Researcher: The binder covers a patch where exposed tryptophan and tyrosine side chains sit among several arginines, on an excisionase family DNA binding protein from Pseudonocardiaceae.

The target sequence is MSLEVLNNSIRDDRVEPEDEPCRTDLPRPIVLTVKEACQVLRISRWTLYDLIRARAIETITIGRSRRIPVSSVSKYIERRLAEDLQ

The starting minibinder is QKKRDRRKFTPASIQDILEDFLGDIKDEVAEGESSAQEDVIEFIEEILEMIEHGDEAVKRAFKEVLDRLEEKLEKLGFEDAVKYVRKVKKKLQ

Modelled complex:
């Protein structure tokens, strides 16, 4: 999955001459908001909440905010691959 | 009998998911997110698409959830979302 594509779609296109040389070394996010997790998985918000309630995707709370660790997303994908191959 | 196929739209699941969603919306508002009202409208549209071919009992259960949602949205001052919820409730009769 390319976070670089997501970042490009958010950026203002008015900036033509810049490449992002130093920002490629920043750590990628390891936790996602609910909205970001929906975008990464390409699923509806309803489906994500349903998966969270089923404990298929684990979440944490940082302060008052719900966040979805990227590892939870990865584990879900691995489980679904195993199920769909049957 | 895969677990992914057991997720059904029931009154209890709609209720629980709505509470999770509203908690996240309240945090978006507290953080100053300008898109919170649009996120509500999008979520309602999403649910409508999922129940479009559901039976009348499913639609009635969703309408009851929408009654509670409308009340919460009024308290948040989400006037556009409130108007949209009222429009949806009429369609679900």
């Amino acid at each position: 999955m390319s976070l670089e594509v997501l970042n490009n779609s958010i950026r203002d296109d008015r900036v033509e001459p810049e490449d992002e040389p130093c920002r490629t070394d920043l750590p990628r996010p390891i936790v996602l908001t609910v909205k970001e997790a929906c975008q990464v998985l390409r699923i509806s918000r309803w489906t994500l909440y349903d998966l969270i309630r089923a404990r298929a995707i684990e979440t944490i709370t940082i302060g008052r905010s719900r966040r979805i660790p990227v590892s939870s997303v990865s584990k879900y994908i691995e489980r679904r691959l195993a199920e769909d191959l049957q | 009998q895969k677990k992914r196929d057991r997720r059904k739209f029931t009154p209890a699941s709609i209720q629980d998911i709505l509470e999770d969603f509203l908690g996240d919306i309240k945090d978006e508002v507290a953080e100053g997110e300008s898109s919170a009202q649009e996120d509500v409208i999008e979520f309602i549209e999403e649910i409508l698409e999922m129940i479009e071919h559901g039976d009348e009992a499913v639609k009635r259960a969703f309408k009851e959830v929408l009654d509670r949602l409308e009340e919460k949205l009024e308290k948040l001052g989400f006037e556009d979302a409130v108007k949209y919820v009222r429009k949806v409730k009429k369609k679900l009769q």

How does it sit?

Modeller: Its first two helices lie against the target's helical Arg45, Trp46, Tyr49, Asp50 and Arg53, and the first reaches loop residue Arg64 and strand residue Arg66. Every structure and effect here comes from a prediction, with nothing measured in a lab. Each mutant is compared with the reference, the best design so far.

Researcher: Take F21L/D39N. The binder's Phe21, in helix 1, rests on target Arg45 and Tyr49, while its Asp39, in helix 2, forms salt bridges with target Lys35 and Arg45.

Modeller: The calculation disfavors it. Leu21 keeps both partners, but neutral Asn39 only grazes the two basic residues. The lost charge pairing may be the cost, though the smaller side chain at 21 could contribute.

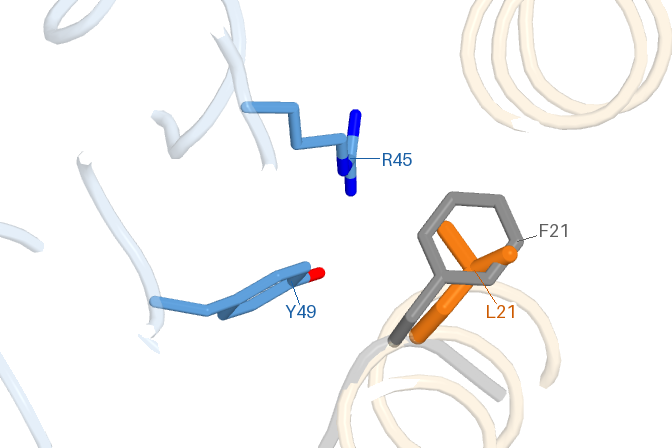
F21L beside target Arg45 and Tyr49, with the old side chain gray, the new one orange and target residues blue. Here and below, any dashes link polar atoms that lie close in one sampled model; only those that persist from model to model count as bonds in the text.

Researcher: What about R4I/F9W/D24Y? In the binder's opening loop, Arg4 has no lasting contact and Phe9 leans on target Trp46. Its Asp24, in helix 1, lies against target Tyr49, hydrogen bonds to it and pairs with target Arg66.

Modeller: This is strongly disfavored, and no reliable binding pose emerges. A bulky, neutral tyrosine cannot reproduce that salt bridge, but the other changes may share the blame.

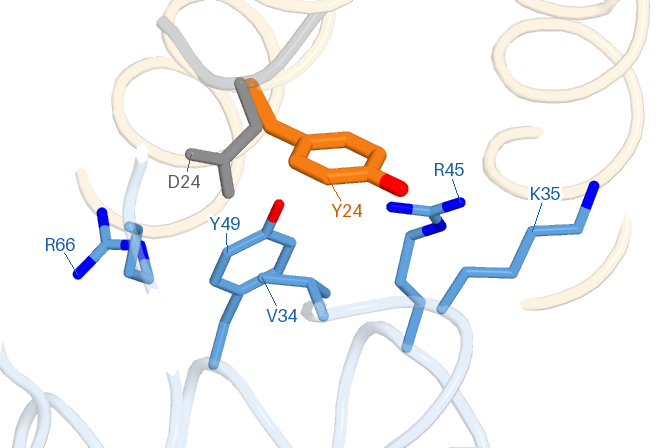
D24Y overlaid on the reference pose, near target Arg45, Tyr49 and Arg66.

Researcher: And K2E/E28A/E31R? The binder's Lys2 holds no steady contact. In helix 1, Glu28 brushes target Arg45 and Glu31 hydrogen bonds to target Ser65.

Modeller: The calculation is about indifferent, so the reference stays. Glu2 and Ala28 have no stable partners, and Arg31 sits near the like-charged target Arg67. The pose shifts: binder Asp24 gains a salt bridge to Arg67 while binder Asp16 loses target Arg53, so gains may offset losses.

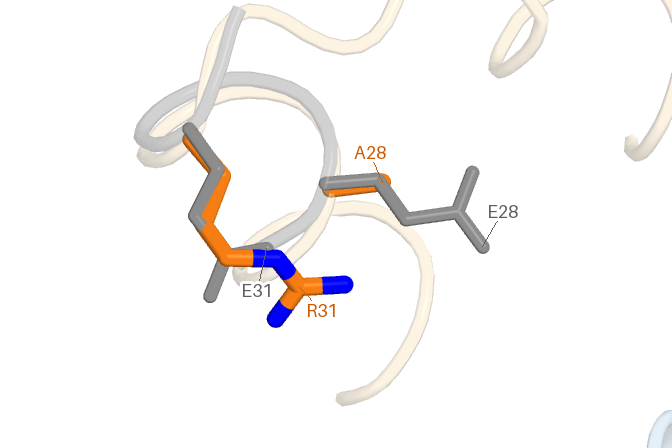
E31R and E28A, with the old binder overlaid on the new pose and no target residue near enough to draw.

Researcher: How does F21E/D24E/S35M fare? Binder Phe21 and Asp24 both touch target Tyr49, and Ser35, in helix 2, skims target Lys35.

Modeller: It is heavily disfavored, with no dependable pose. Glu21 puts a charge where a ring lay, and Glu24 keeps its charge but reaches farther. Either could upset the fit around Tyr49, and Met35 is not ruled out.

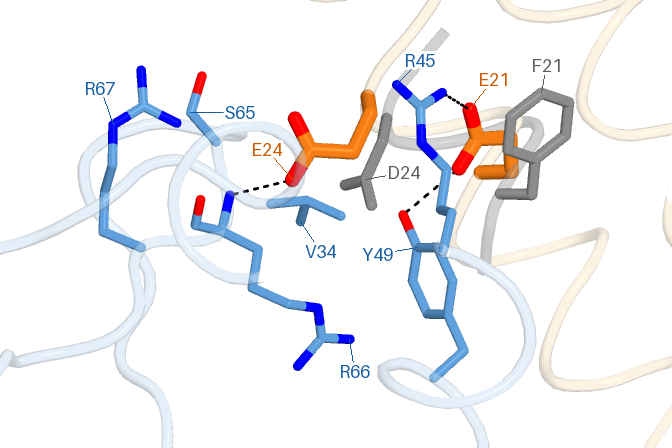
D24E and F21E with target residues including Arg45, Tyr49 and Arg66.

Researcher: What does D39W do alone, replacing the binder's acid that pairs with target Lys35 and Arg45?

Modeller: The prediction goes against it. Trp39 lies against both residues but cannot form salt bridges. Binder Glu42 and Glu46 pick up Arg45, while other contacts slip, including binder Phe21 on that arginine. As with asparagine, the inference is that this basic spot prefers an acid.

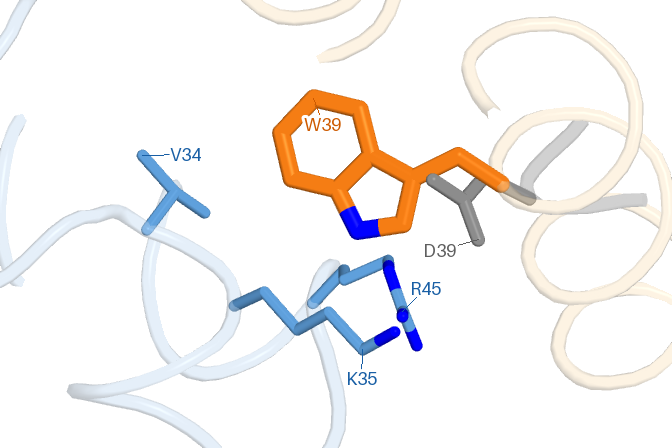
D39W beside target Val34, Lys35 and Arg45.

Researcher: Consider R7F/D24V. The binder's loop residue Arg7 forms a salt bridge with target Asp50, and its Asp24 links target Tyr49 and Arg66.

Modeller: The calculation disfavors this by a wide margin and cannot place the binder with confidence. Both changes swap a charged partner for a nonpolar group, and their effects cannot be separated.

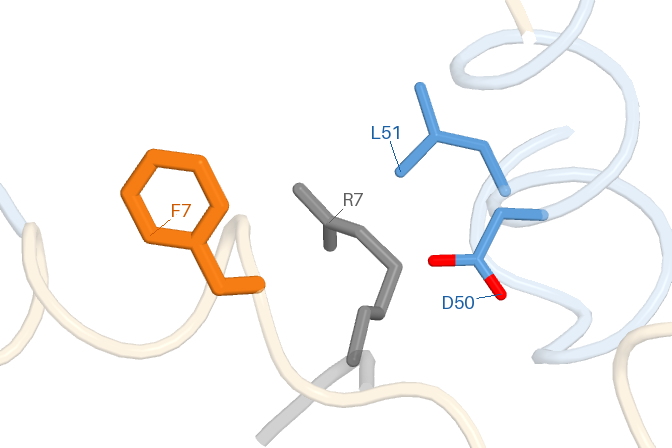
R7F overlaid on the reference pose, near target Asp50 and Leu51.

Researcher: What about I14A/E46W? Binder Ile14, in helix 1, touches target Trp46. Binder Glu46, in helix 2, lies against target Ser44 and Arg45 and hydrogen bonds to the backbone of target Arg45 and Trp46.

Modeller: It comes out disfavored. Ala14 falls out of contact, and the binder's new tryptophan meets target Trp46 without the backbone bonds. Binder Ile17 and Ile47 also lose that target ring. An acid suits the exposed backbone amides at the start of a helix, so both polar anchoring and nonpolar cover probably suffer.

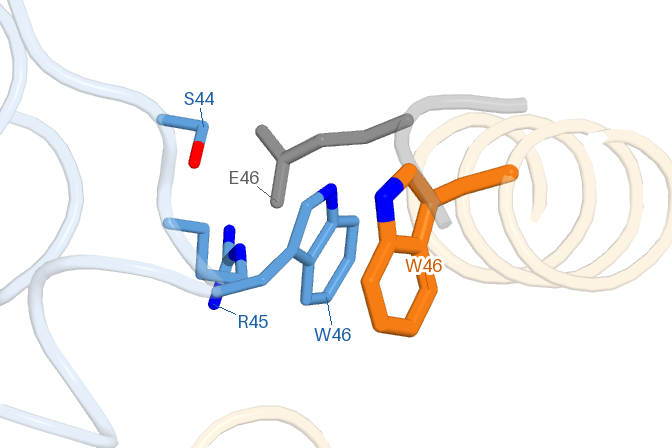
E46W beside target Ser44, Arg45 and Trp46.

Researcher: And K2T/F21M/M50N? Binder Lys2 is free, Phe21 rests on target Arg45 and Tyr49, and Met50, in helix 2, touches target Trp46.

Modeller: The calculation sees little difference, and the reference stands. Thr2 stays free, Met21 keeps only Tyr49, and Asn50 still meets Trp46. Positions 21 and 50 seem to have some latitude, though a new salt bridge from binder Asp27 to target Arg67 may mask a cost.

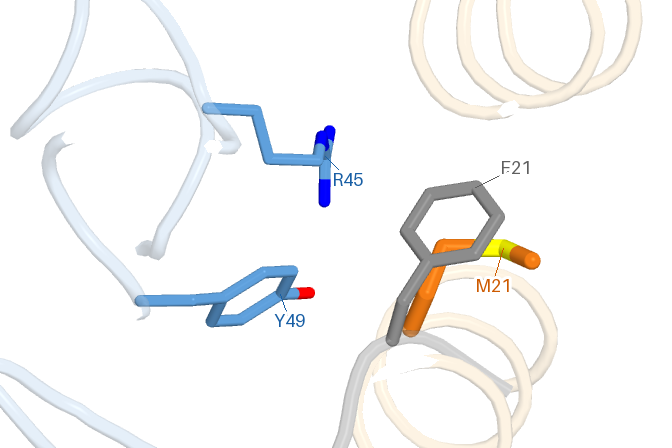
F21M beside target Arg45 and Tyr49.

Researcher: What of D24R alone, at the binder's link to target Tyr49 and Arg66?

Modeller: It is sharply disfavored and yields no trustworthy pose. This isolates position 24, where a positive charge would face Arg66. The mutants carrying tyrosine, valine or glutamate here also lose the pose, which suggests a need for both aspartate's charge and its short reach, although those three carry other changes.

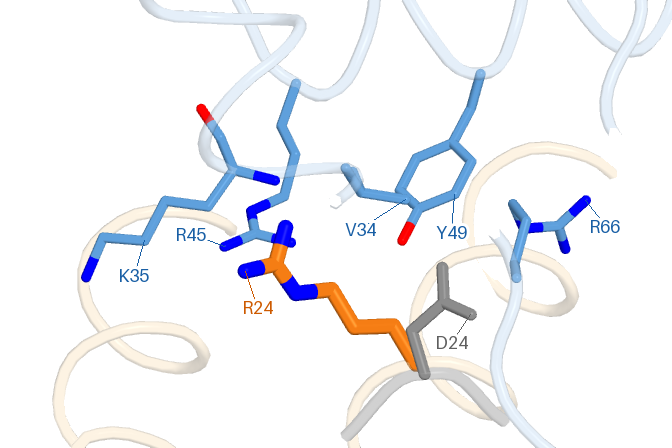
D24R overlaid on the reference pose, near target Arg45, Tyr49 and Arg66.

Researcher: Take D20L/A30G, both in helix 1. Binder Asp20 lies against target Tyr49 and pairs with target Arg66, while Ala30 grazes target Arg64.

Modeller: The calculation favors it, and it becomes the reference. Leu20 gives up the salt bridge and settles against target Tyr49 and Arg53, while Gly30 has no lasting contact. Leucine plausibly suits the ring and the arginine's hydrocarbon stem, though the glycine may play a part.

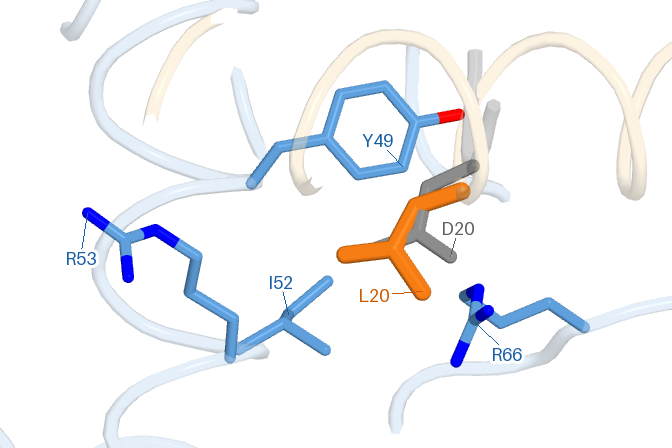
D20L among target Tyr49, Ile52, Arg53 and Arg66.

Researcher: How about R4A/K8L/S13R? The binder's loop residues Arg4 and Lys8 have no steady partners, and Ser13, in helix 1, just reaches target Trp46 and Arg53.

Modeller: This mutant is favored, so all three changes carry forward. Arg13 forms a salt bridge with target Asp50 and lies along target Arg53 despite their like charges. Binder Glu46 gains a salt bridge to target Arg45, while binder Asp16 and Asp39 each lose one. Ala4 and Leu8 stay free, making Arg13 the likeliest contributor, though it is not isolated.

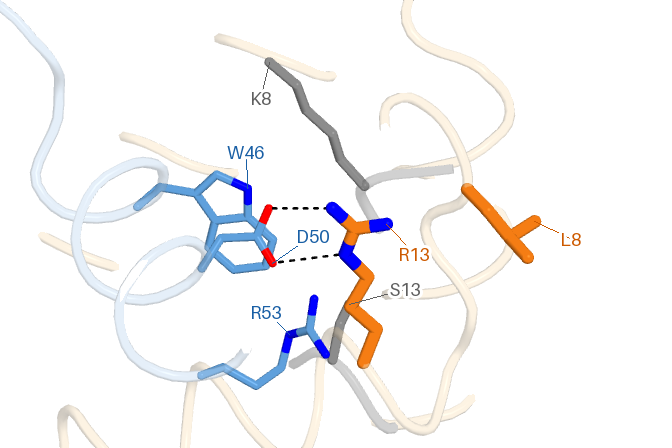
S13R and K8L, shown with target Trp46, Asp50 and Arg53.

Researcher: What does D27N do? Binder Asp27, in helix 1, rests against target Arg64.

Modeller: It is favored by the calculation and takes over as the reference. Asn27 keeps that contact and adds hydrogen bonds to Arg64, including its backbone. An amide can donate as well as accept hydrogen bonds, which may suit this loop better than a carboxylate.

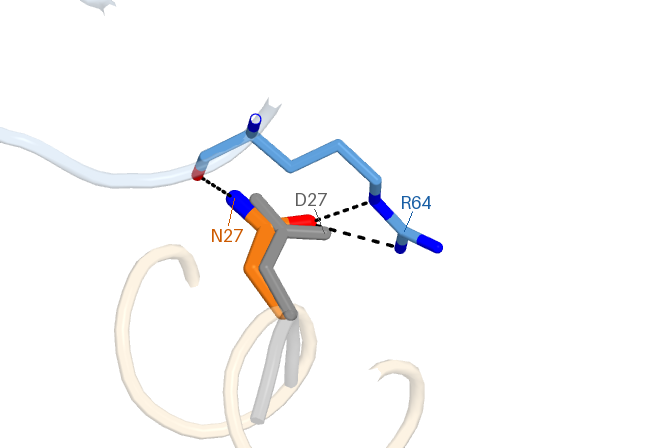
D27N beside target Arg64.

Researcher: And R13H/I14L/F21L? Binder Arg13 meets target Asp50 and Arg53, Ile14 touches target Trp46, and Phe21 lies on target Arg45 and Tyr49.

Modeller: The calculation disfavors it strongly. His13 hydrogen bonds to Asp50 and Arg53 but lacks the salt bridge, Leu14 keeps Trp46, and Leu21 keeps only Tyr49. Binder Phe62, in helix 3, loses Trp46. Several small losses may add up, but the contacts do not fully explain so large a drop.

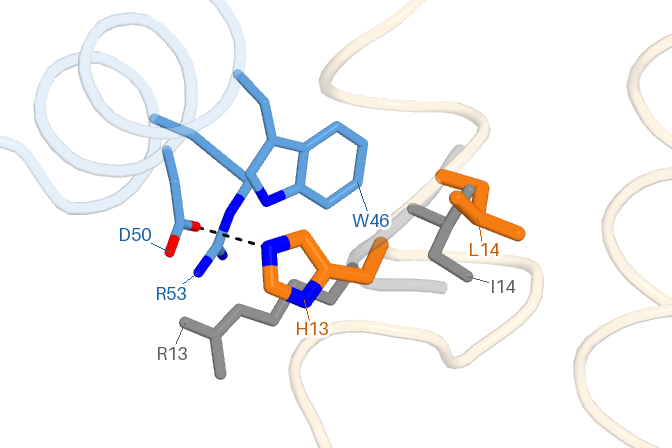
R13H and I14L, shown with target Trp46, Asp50 and Arg53.

Researcher: Consider N27D/K90R. Binder Asn27 hydrogen bonds to target Arg64, and Lys90, in helix 4, has no steady contact.

Modeller: The pair is disfavored. Asp27 still touches Arg64 but loses the hydrogen bonds, and Arg90 stays free. This mirrors the single change to asparagine and supports the case for the amide.

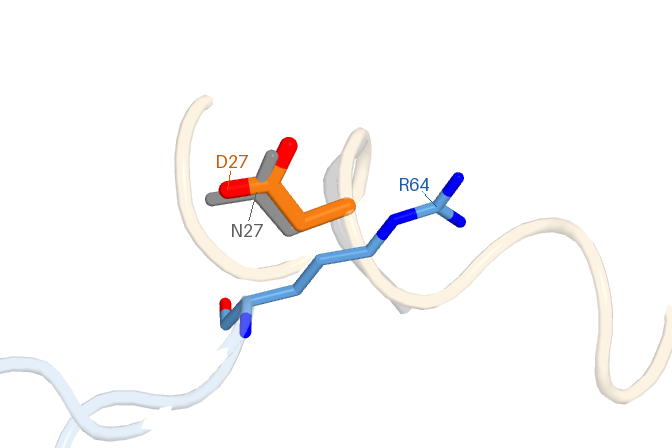
N27D beside target Arg64.

Researcher: What about I17D/I47M? Binder Ile17, in helix 1, sits against target Trp46, Tyr49 and Asp50, and Ile47, in helix 2, touches target Trp46.

Modeller: It is disfavored, and by a lot. Met47 keeps its contact. Asp17 keeps all three neighbors and pairs with target Arg53, but it puts a charge between two rings and near the like-charged Asp50. That probably outweighs the salt bridge, though Met47 may contribute.

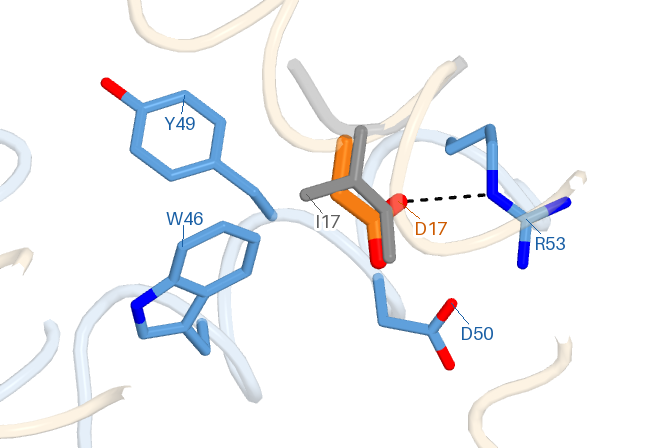
I17D among target Trp46, Tyr49, Asp50 and Arg53.

Researcher: How does I17L/M50G/K63R fare? Binder Ile17 and Met50 both touch target Trp46, and Lys63, in helix 3, has no steady partner.

Modeller: The calculation comes down heavily against it. Leu17 keeps the old contacts and adds target Arg53, while Arg63 stays free. Gly50 and binder Phe62 both lose Trp46. Asparagine at 50 keeps that contact in a neutral mutant, so removing the side chain may uncover the ring or loosen the helix. Leucine's different shape could also matter.

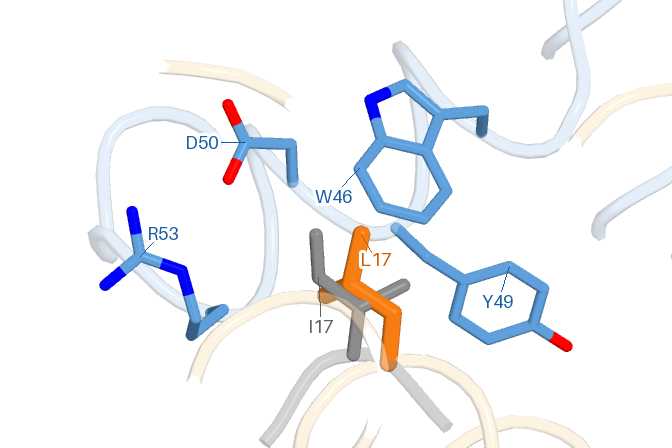
I17L among target Trp46, Tyr49, Asp50 and Arg53.

Researcher: Which design comes out best overall?

Modeller: The one carrying R4A/K8L/S13R/D20L/D27N/A30G, which the calculation favors far above the start, with a confidently predicted interface.

Its sequence is QKKADRRLFTPARIQDILELFLGDIKNEVGEGESSAQEDVIEFIEEILEMIEHGDEAVKRAFKEVLDRLEEKLEKLGFEDAVKYVRKVKKKLQ

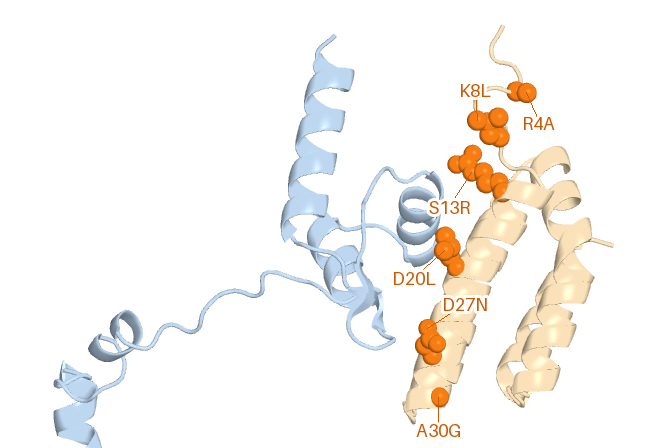
The final complex, with the target pale blue, the binder pale orange and the side chains that differ from the start as orange spheres.

Researcher: So what does this target want from a binder?

Modeller: The predictions favor nonpolar cover for its two exposed rings. Binder Phe9, Ile14, Ile17, Phe43, Ile47, Met50 and Phe62 surround target Trp46, while binder Ile17, Leu20 and Phe21 cover target Tyr49.

Around that core they favor well-placed polar partners. Single changes give the clearest support: aspartate at binder position 24 for target Tyr49 and Arg66, asparagine at 27 for target Arg64, and an acid at 39 for target Arg45. Combined changes also point to arginine at 13 for target Asp50, and glutamate at 46 for the backbone of target Arg45 and Trp46.

They weigh against replacing binder Asp24 and, less certainly, against putting a charge at 17 or 21 or stripping the side chains at 14 or 50. Nor do they favor an acid beside every target arginine, since the best design has neutral residues at both 20 and 27.